# An antibody Fv against aspartyl-tRNA amidotransferase

The starting design was an antibody Fv that lay across a largely helical face of its target, an aspartyl-tRNA amidotransferase from the Terrabacteria group, possibly a single domain of it.

The target: MTLSERINNDLKEAMKSKDSFRLSVIRMVKGAMQLAKPNPREELTDDDVITVISKQIKMRNDSIKEFEAAGRSDLVEQNKKEIEILNTYMPKQLSEEELTEIIDKVFEEVKPTSQKDMGLIMKNISPLVKGKADMSLVNKLVKERLG

The starting Fv: VH: QVQLVQSGAEVKKPGASVKVSCKASGYTLTKYPHSWVRQAPGQGLEWMGVIFSPGNILYAQKLQGRVTMTTDTSTSTAYMELRSLRSDDTAVYYCAREDHPEFDVWGQGTTVTVSS VL: DIQMTQSPSSLSASVGDRVTITCRASEDNIFGASWYQQKPGKAPKLLIYAADNLETGVPSRFSGSGSGTDFTLTISSLQPEDFATYYCQQFVYVATFGQGTKLEIK

Modelled complex:
Amino acid sequence: MTLSERINNDLKEAMKSKDSFRLSVIRMVKGAMQLAKPNPREELTDDDVITVISKQIKMRNDSIKEFEAAGRSDLVEQNKKEIEILNTYMPKQLSEEELTEIIDKVFEEVKPTSQKDMGLIMKNISPLVKGKADMSLVNKLVKERLG
Amino acid sequence: QVQLVQSGAEVKKPGASVKVSCKASGYTLTKYPHSWVRQAPGQGLEWMGVIFSPGNILYAQKLQGRVTMTTDTSTSTAYMELRSLRSDDTAVYYCAREDHPEFDVWGQGTTVTVSS
Amino acid sequence: DIQMTQSPSSLSASVGDRVTITCRASEDNIFGASWYQQKPGKAPKLLIYAADNLETGVPSRFSGSGSGTDFTLTISSLQPEDFATYYCQQFVYVATFGQGTKLEIK
């Protein structure tokens, strides 16, 4: 079962159970998936869907910061619950220790020497951590090692 | 009683913007999504988008970038703003409440005329 | 890419006739089609939801049927107040309306 098929099944289940909150989240994911398609008739790969959902999670984390600053605890709580649903579609997240091991292994293989090698090292790291780690943290850890 | 009451008719020139209001009564606005649907003279119904909550909005692809939907919970009012108006935006604009996700409650409609 | 194809686009009938309007969806609609009636100058009115469920206050001469992608609205014995335009609507993640069927008195 592809990730797209699972999302479609979960949409149907949310409709049947009248779970309006879950339905709204899945409708937003489907809308974002449609916009991400290179051709309206082609299905996205699982990696494409993970990319879409990662962006949806990032948008909500950014919104939480804004809502916290505005004193809107109701919207903070709502966005956290939306992220919980979105995370059910994401691969298991890497611990900082696991991420560090992956980064160190890639550094041993690629042997980058300066900040000029950032693109090369990230090209090798990204496939190993896609959807499993916060890319801001990954960038930070890589930068620290290059510098 | 459950109802949606919309703002009055508007006449606009091309390039202008219009903001239509939709006041809910008899229910809590934030418990339901609200869609906007328009109908050009002699034409069918065209869905424009839906607002679930602040920041959680789906727009029809055709209108992406020109439309903004908002709510004001203190006045129990939904809003739709359409920018960069053209003559083919002349239509009756409806707000509608979604429930499972049928449109069970409709506003009376707001006529927007775009003419030079 | 969500599309609804409604037929016929117009229909002439007499009071007392049985009328059937069809709607084909481009994707499976697990709720089935919804059907709306619209009279000139008025907002649409929900008649049928989830393919075959009659909305409260709608006369029993209206019925819906179908599943998957093919749906019908039937009026068993037309009344004078039934002359209107009828729309089907599908929902997958966004709402999409058919083009409409204008039902006119013969």

Every structure here came from a prediction model, and every effect from comparing those predictions, so nothing was measured. Binder residues carry H: or L: for the heavy or light chain, and target residues have no prefix. Numbering runs sequentially along each chain.

The target's R27 sat in the middle, making a salt bridge with H:E98 and touching H:F52, H:L58, L:F91 and L:Y93. On one side, L:F31 and L:F91 covered M15, and H:H100 lay against K18. On the other, CDR-H2 rested on M28 and L75 and made hydrogen bonds to R60, Q78 and E82.

## The light-chain loops

We began with L:Y93Q in CDR-L3. According to the prediction, it made the binder worse at holding the target. The tyrosine had lain along R27, K30, G31 and Q34, with a backbone hydrogen bond to R27. Glutamine kept only K30, and H:P54 came away from L75. A broad ring probably suited this stretch of helix, where glycine leaves room for a flat side chain.

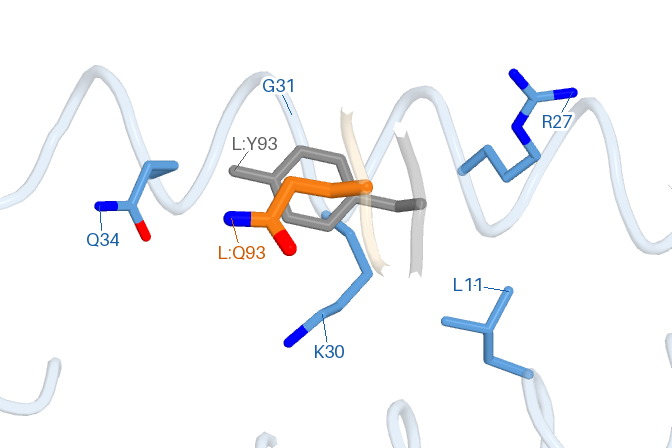
L:Y93Q near R27, K30, G31 and Q34, with the old side chain gray, the new one orange and target residues blue. Each close-up shows one of several predicted models, with close polar atoms joined by dashes; the description keeps to bonds found in a majority of the models.

The next mutant paired L:D28I with L:I30L in CDR-L1, and left predicted binding about as it was. Position 28 had no stable contact with either side chain, and position 30 only grazed K12 with either. Both seemed too peripheral for these swaps to matter, and neither was kept.

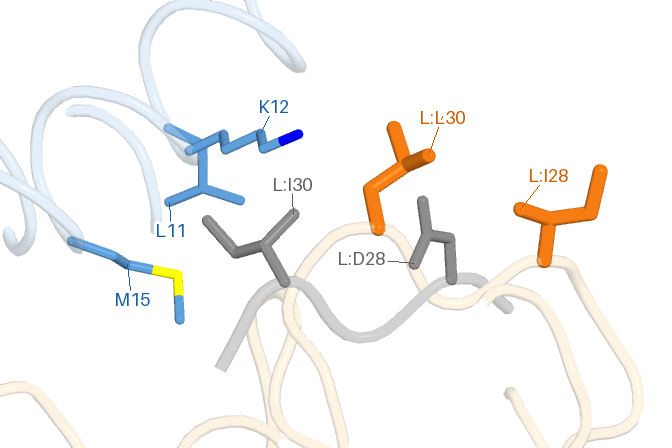
L:D28I and L:I30L, with the target's L11, K12 and M15.

## CDR-H2 and the polar patch

In silico, H:N56L lowered affinity for the target. Asparagine had made hydrogen bonds to R60 and E82, whereas leucine, similar in size but without polar groups, settled against M28. That hydrophobic contact apparently did not repay the lost bonds.

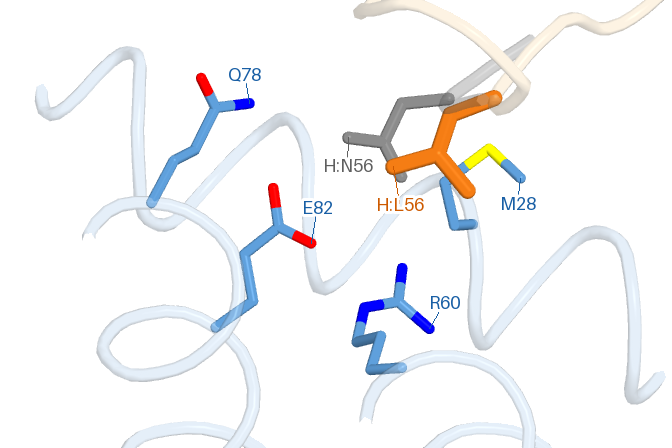
H:N56L among M28, R60, Q78 and E82.

Then came H:S53T, and the result was modelled as binding about as tightly as the running best. Serine's hydrogen bond to Q78 gave way to faint contacts with Q78 and E82. H:L58 picked up G31 while H:P54 lost L75, so the shifts may have cancelled. Serine stayed.

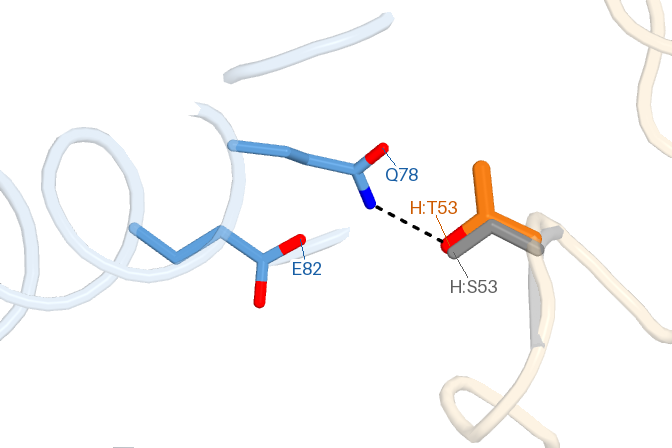
H:S53T beside Q78 and E82.

## Along the R27 helix

The L:V92P mutant, set against the running best, was predicted to be a roughly equivalent binder. Valine had brushed L11, and proline brushed M15 and R27 instead. H:L58 gained G31, but the contacts of H:P54 with L75 and L:F91 with M15 went, as did the backbone hydrogen bond of L:Y93. Those losses did not explain the even result, and the proline was not adopted.

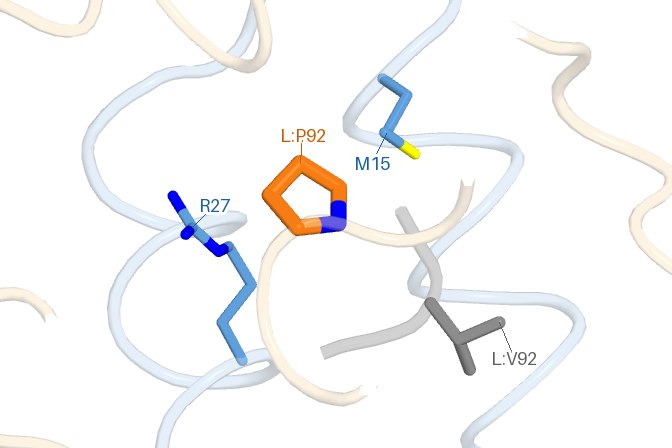
L:V92P near M15 and R27, with the old binder laid onto the new pose.

On the next prediction, L:Y93R made binding much weaker. Where tyrosine had spanned R27 to Q34, the model could no longer place the binder with confidence. Plausibly, arginine both removed the ring and brought positive charge too near R27 and K30.

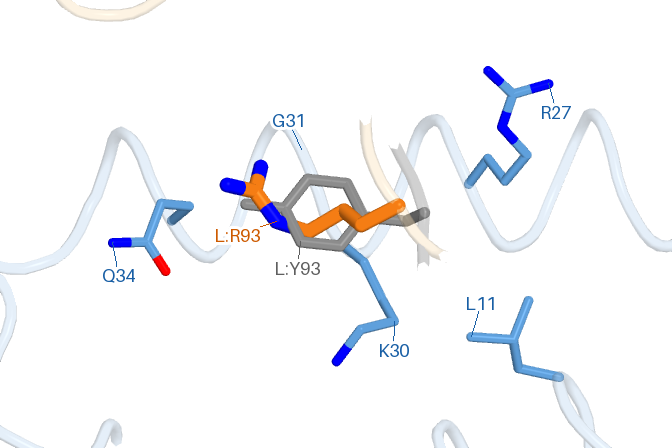
L:Y93R with L11, R27, K30, G31 and Q34.

H:L58D, in CDR-H2, was predicted to make the binder far worse at holding the target. Leucine had rested on R27 and M28, and with aspartate no reliable arrangement emerged. An acid beside an arginine can look attractive, but this spot probably offered mostly nonpolar surface, where burying a carboxylate is costly.

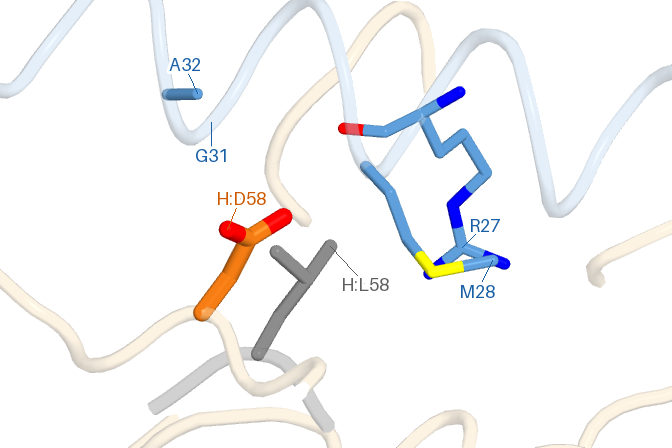
H:L58D with R27, M28, G31 and A32.

L:Y93L weakened computed binding. Leucine reached K30 and Q34 but lost G31 and R27, including the backbone hydrogen bond, and H:P54 again left L75. Hydrophobicity alone seemed a poor substitute for the shape and reach of tyrosine, so the starting design remained the running best.

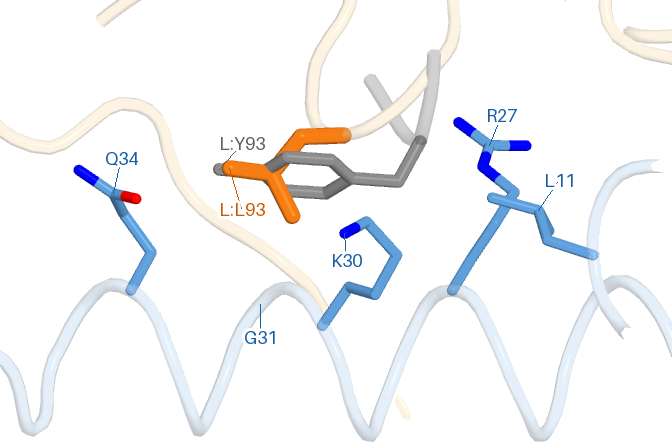
L:Y93L with L11, R27, K30, G31 and Q34.

## Around M15 and M28

In silico, L:F31R in CDR-L1 raised affinity, and this mutant became the running best. Phenylalanine had sat against M15, which arginine only skimmed, and L:Y93 lost Q34. The contacts did not explain the gain. Arginine may simply be more comfortable than an aromatic ring at a partly exposed edge.

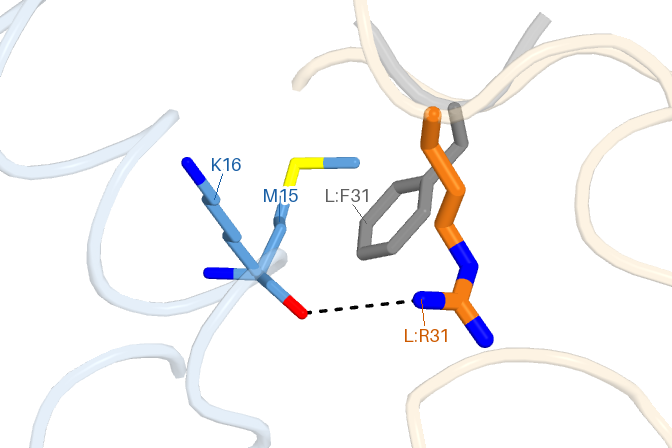
L:F31R beside M15 and K16.

We next evaluated H:I57A together with L:F91L. The result was a tighter predicted binder than the running best, and both changes were carried forward. H:I57 had just touched M28, while alanine made no lasting contact. At L:91, leucine met M15 and R27 as phenylalanine had. H:N56 lost its bond to E82, and H:L58 lost R27 and M28, so the contacts offered no reason for the improvement.

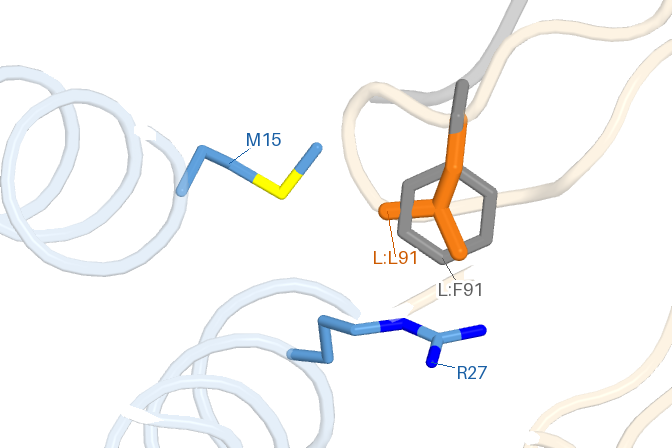
L:F91L against M15 and R27.

The reversal, L:L91F, set against the new running best, was an about equivalent binder in the model. Either side chain lay against M15 and R27, and leucine was retained. Because this mutant still had H:I57A, it suggested that the alanine had supplied most of the earlier gain, perhaps by letting CDR-H2 settle differently.

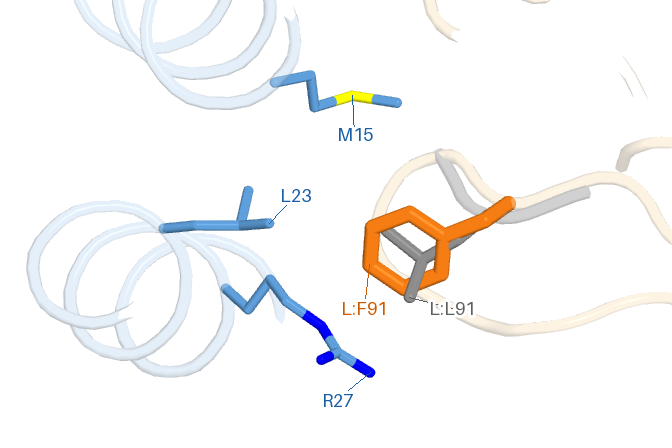
L:L91F with M15, L23 and R27.

## The R27 helix and its polar flank

With H:S53R, predicted binding became much weaker. In the running best, serine only lightly touched Q78 and E82. Arginine reached M28, made a hydrogen bond to N79 and formed a salt bridge with E82, but it also came close to the positive R60. Meanwhile H:F52 lost S24, L:L91 lost M15, and L:Y93 no longer nestled against R27. Since threonine had been tolerated, bulk and charge had probably unseated the centre of the interface, outweighing the new local bonds.

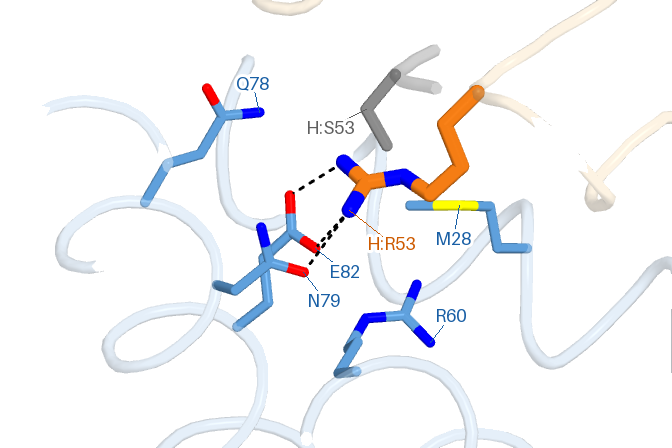
H:S53R among M28, R60, Q78, N79 and E82.

According to the prediction, H:E98W in CDR-H3 left the binder far worse at holding the target. Glutamate had supplied the salt bridge to R27, and with tryptophan the model found no trustworthy placement. The likely causes were the lost counter-charge and a large ring in a crowded spot.

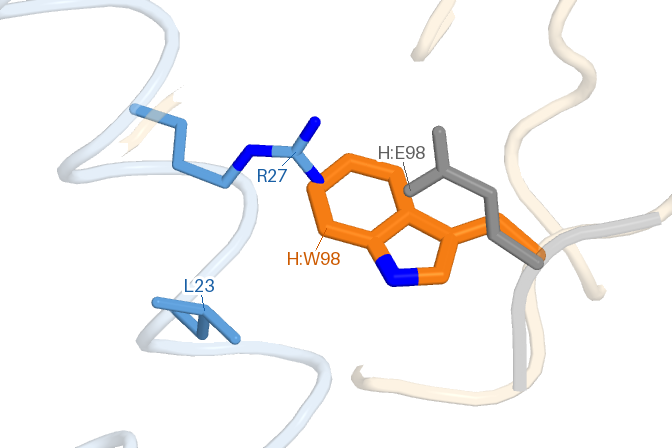
H:E98W near L23 and R27, with the mutant laid onto the earlier design's pose.

L:Y93L, now made on the current running best, greatly weakened modelled binding. This time leucine kept R27, K30 and the backbone hydrogen bond, losing only G31 locally. Farther off, H:H100 left K18 and L:L91 left M15. The tyrosine may therefore have helped seat the neighbouring loops, and the same change cost more in this background.

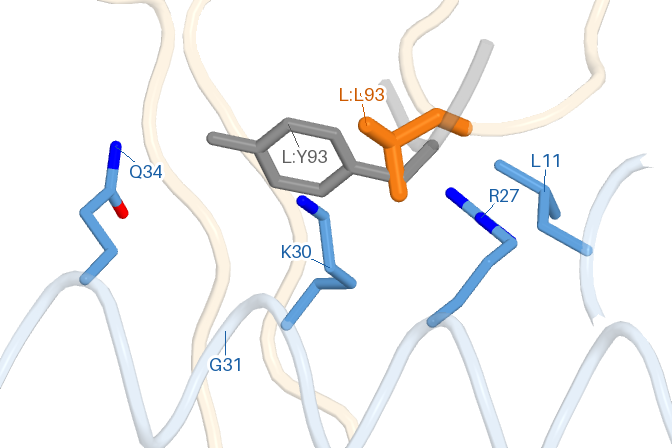
L:Y93L in the later background, with L11, R27, K30, G31 and Q34.

In silico, combining H:N56K with H:E98W lowered affinity sharply. Asparagine had touched M28 and bonded to R60, and glutamate had paired with R27, but the double mutant could not be positioned with any certainty. Lysine near R60 might be unfavorable, yet H:E98W alone had been similarly damaging, so the lysine's own effect remained unknown.

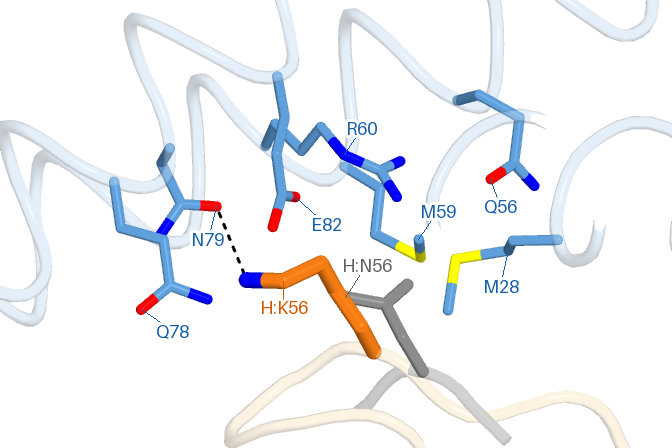
H:N56K with M28, R60, Q78, N79 and E82.

The next pair was H:P33V in CDR-H1 and L:L91I, which gave a looser predicted binder than the running best. Proline and valine both only skimmed S24. Isoleucine, which branches nearer the backbone than leucine, kept just a faint hold on M15 and R27. That could account for the drop, but an effect of replacing the proline could not be ruled out.

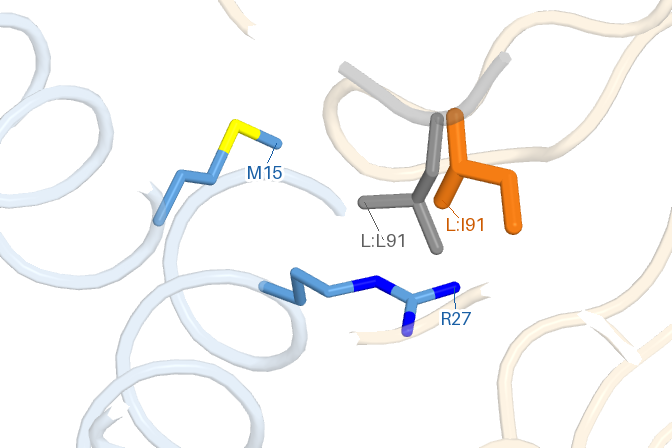
L:L91I beside M15 and R27.

The H:P54S mutant in CDR-H2, set against the running best, was predicted to be a stronger binder, and it was kept. Proline had by then been leaning on F67. Serine made a backbone hydrogen bond to N79 and a hydrogen bond to E82. H:N56 also gained bonds to both residues, and H:L58 returned to R27. Replacing proline frees a backbone NH, and serine adds a hydroxyl, which plausibly let the loop engage this polar patch more fully.

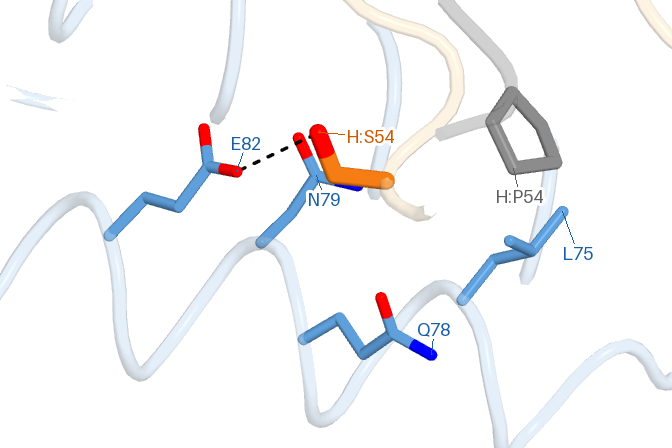
H:P54S with L75, Q78, N79 and E82, the old binder laid onto the new pose.

## What this target wants

That mutant was the best design overall. It carried H:P54S, H:I57A, L:F31R and L:F91L, and was predicted to bind far better than the start, with a confidently modelled interface.

The final Fv: VH: QVQLVQSGAEVKKPGASVKVSCKASGYTLTKYPHSWVRQAPGQGLEWMGVIFSSGNALYAQKLQGRVTMTTDTSTSTAYMELRSLRSDDTAVYYCAREDHPEFDVWGQGTTVTVSS VL: DIQMTQSPSSLSASVGDRVTITCRASEDNIRGASWYQQKPGKAPKLLIYAADNLETGVPSRFSGSGSGTDFTLTISSLQPEDFATYYCQQLVYVATFGQGTKLEIK

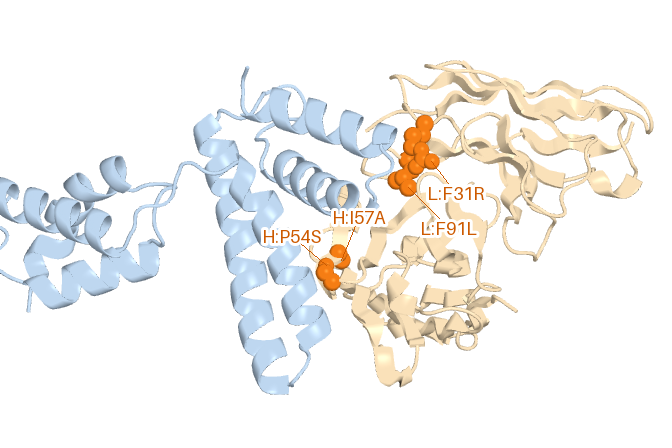
The whole final complex, with the target pale blue, the binder pale orange and side chains that differ from the start as orange spheres.

Above all, the predictions favored a close fit around R27. That meant an acid at H:98 for the salt bridge, tyrosine at L:93 along R27, K30 and G31, a nonpolar leucine at H:58, and leucine or phenylalanine at L:91. H:F52 and H:H100 also met R27 in the final model, though neither was varied.

Toward Q78, N79 and E82, they favored small, neutral hydrogen-bonding side chains: serine or threonine at H:53, serine at H:54 and asparagine at H:56, with alanine alongside at H:57. The M15 edge was more forgiving, and preferred arginine to phenylalanine at L:31 despite the nearby K18.

The changes to avoid, on these predictions, were glutamine, leucine or arginine at L:93, tryptophan at H:98, aspartate at H:58, leucine at H:56 and arginine at H:53. New contacts at the rim seemed worth having only when the fit around R27 survived.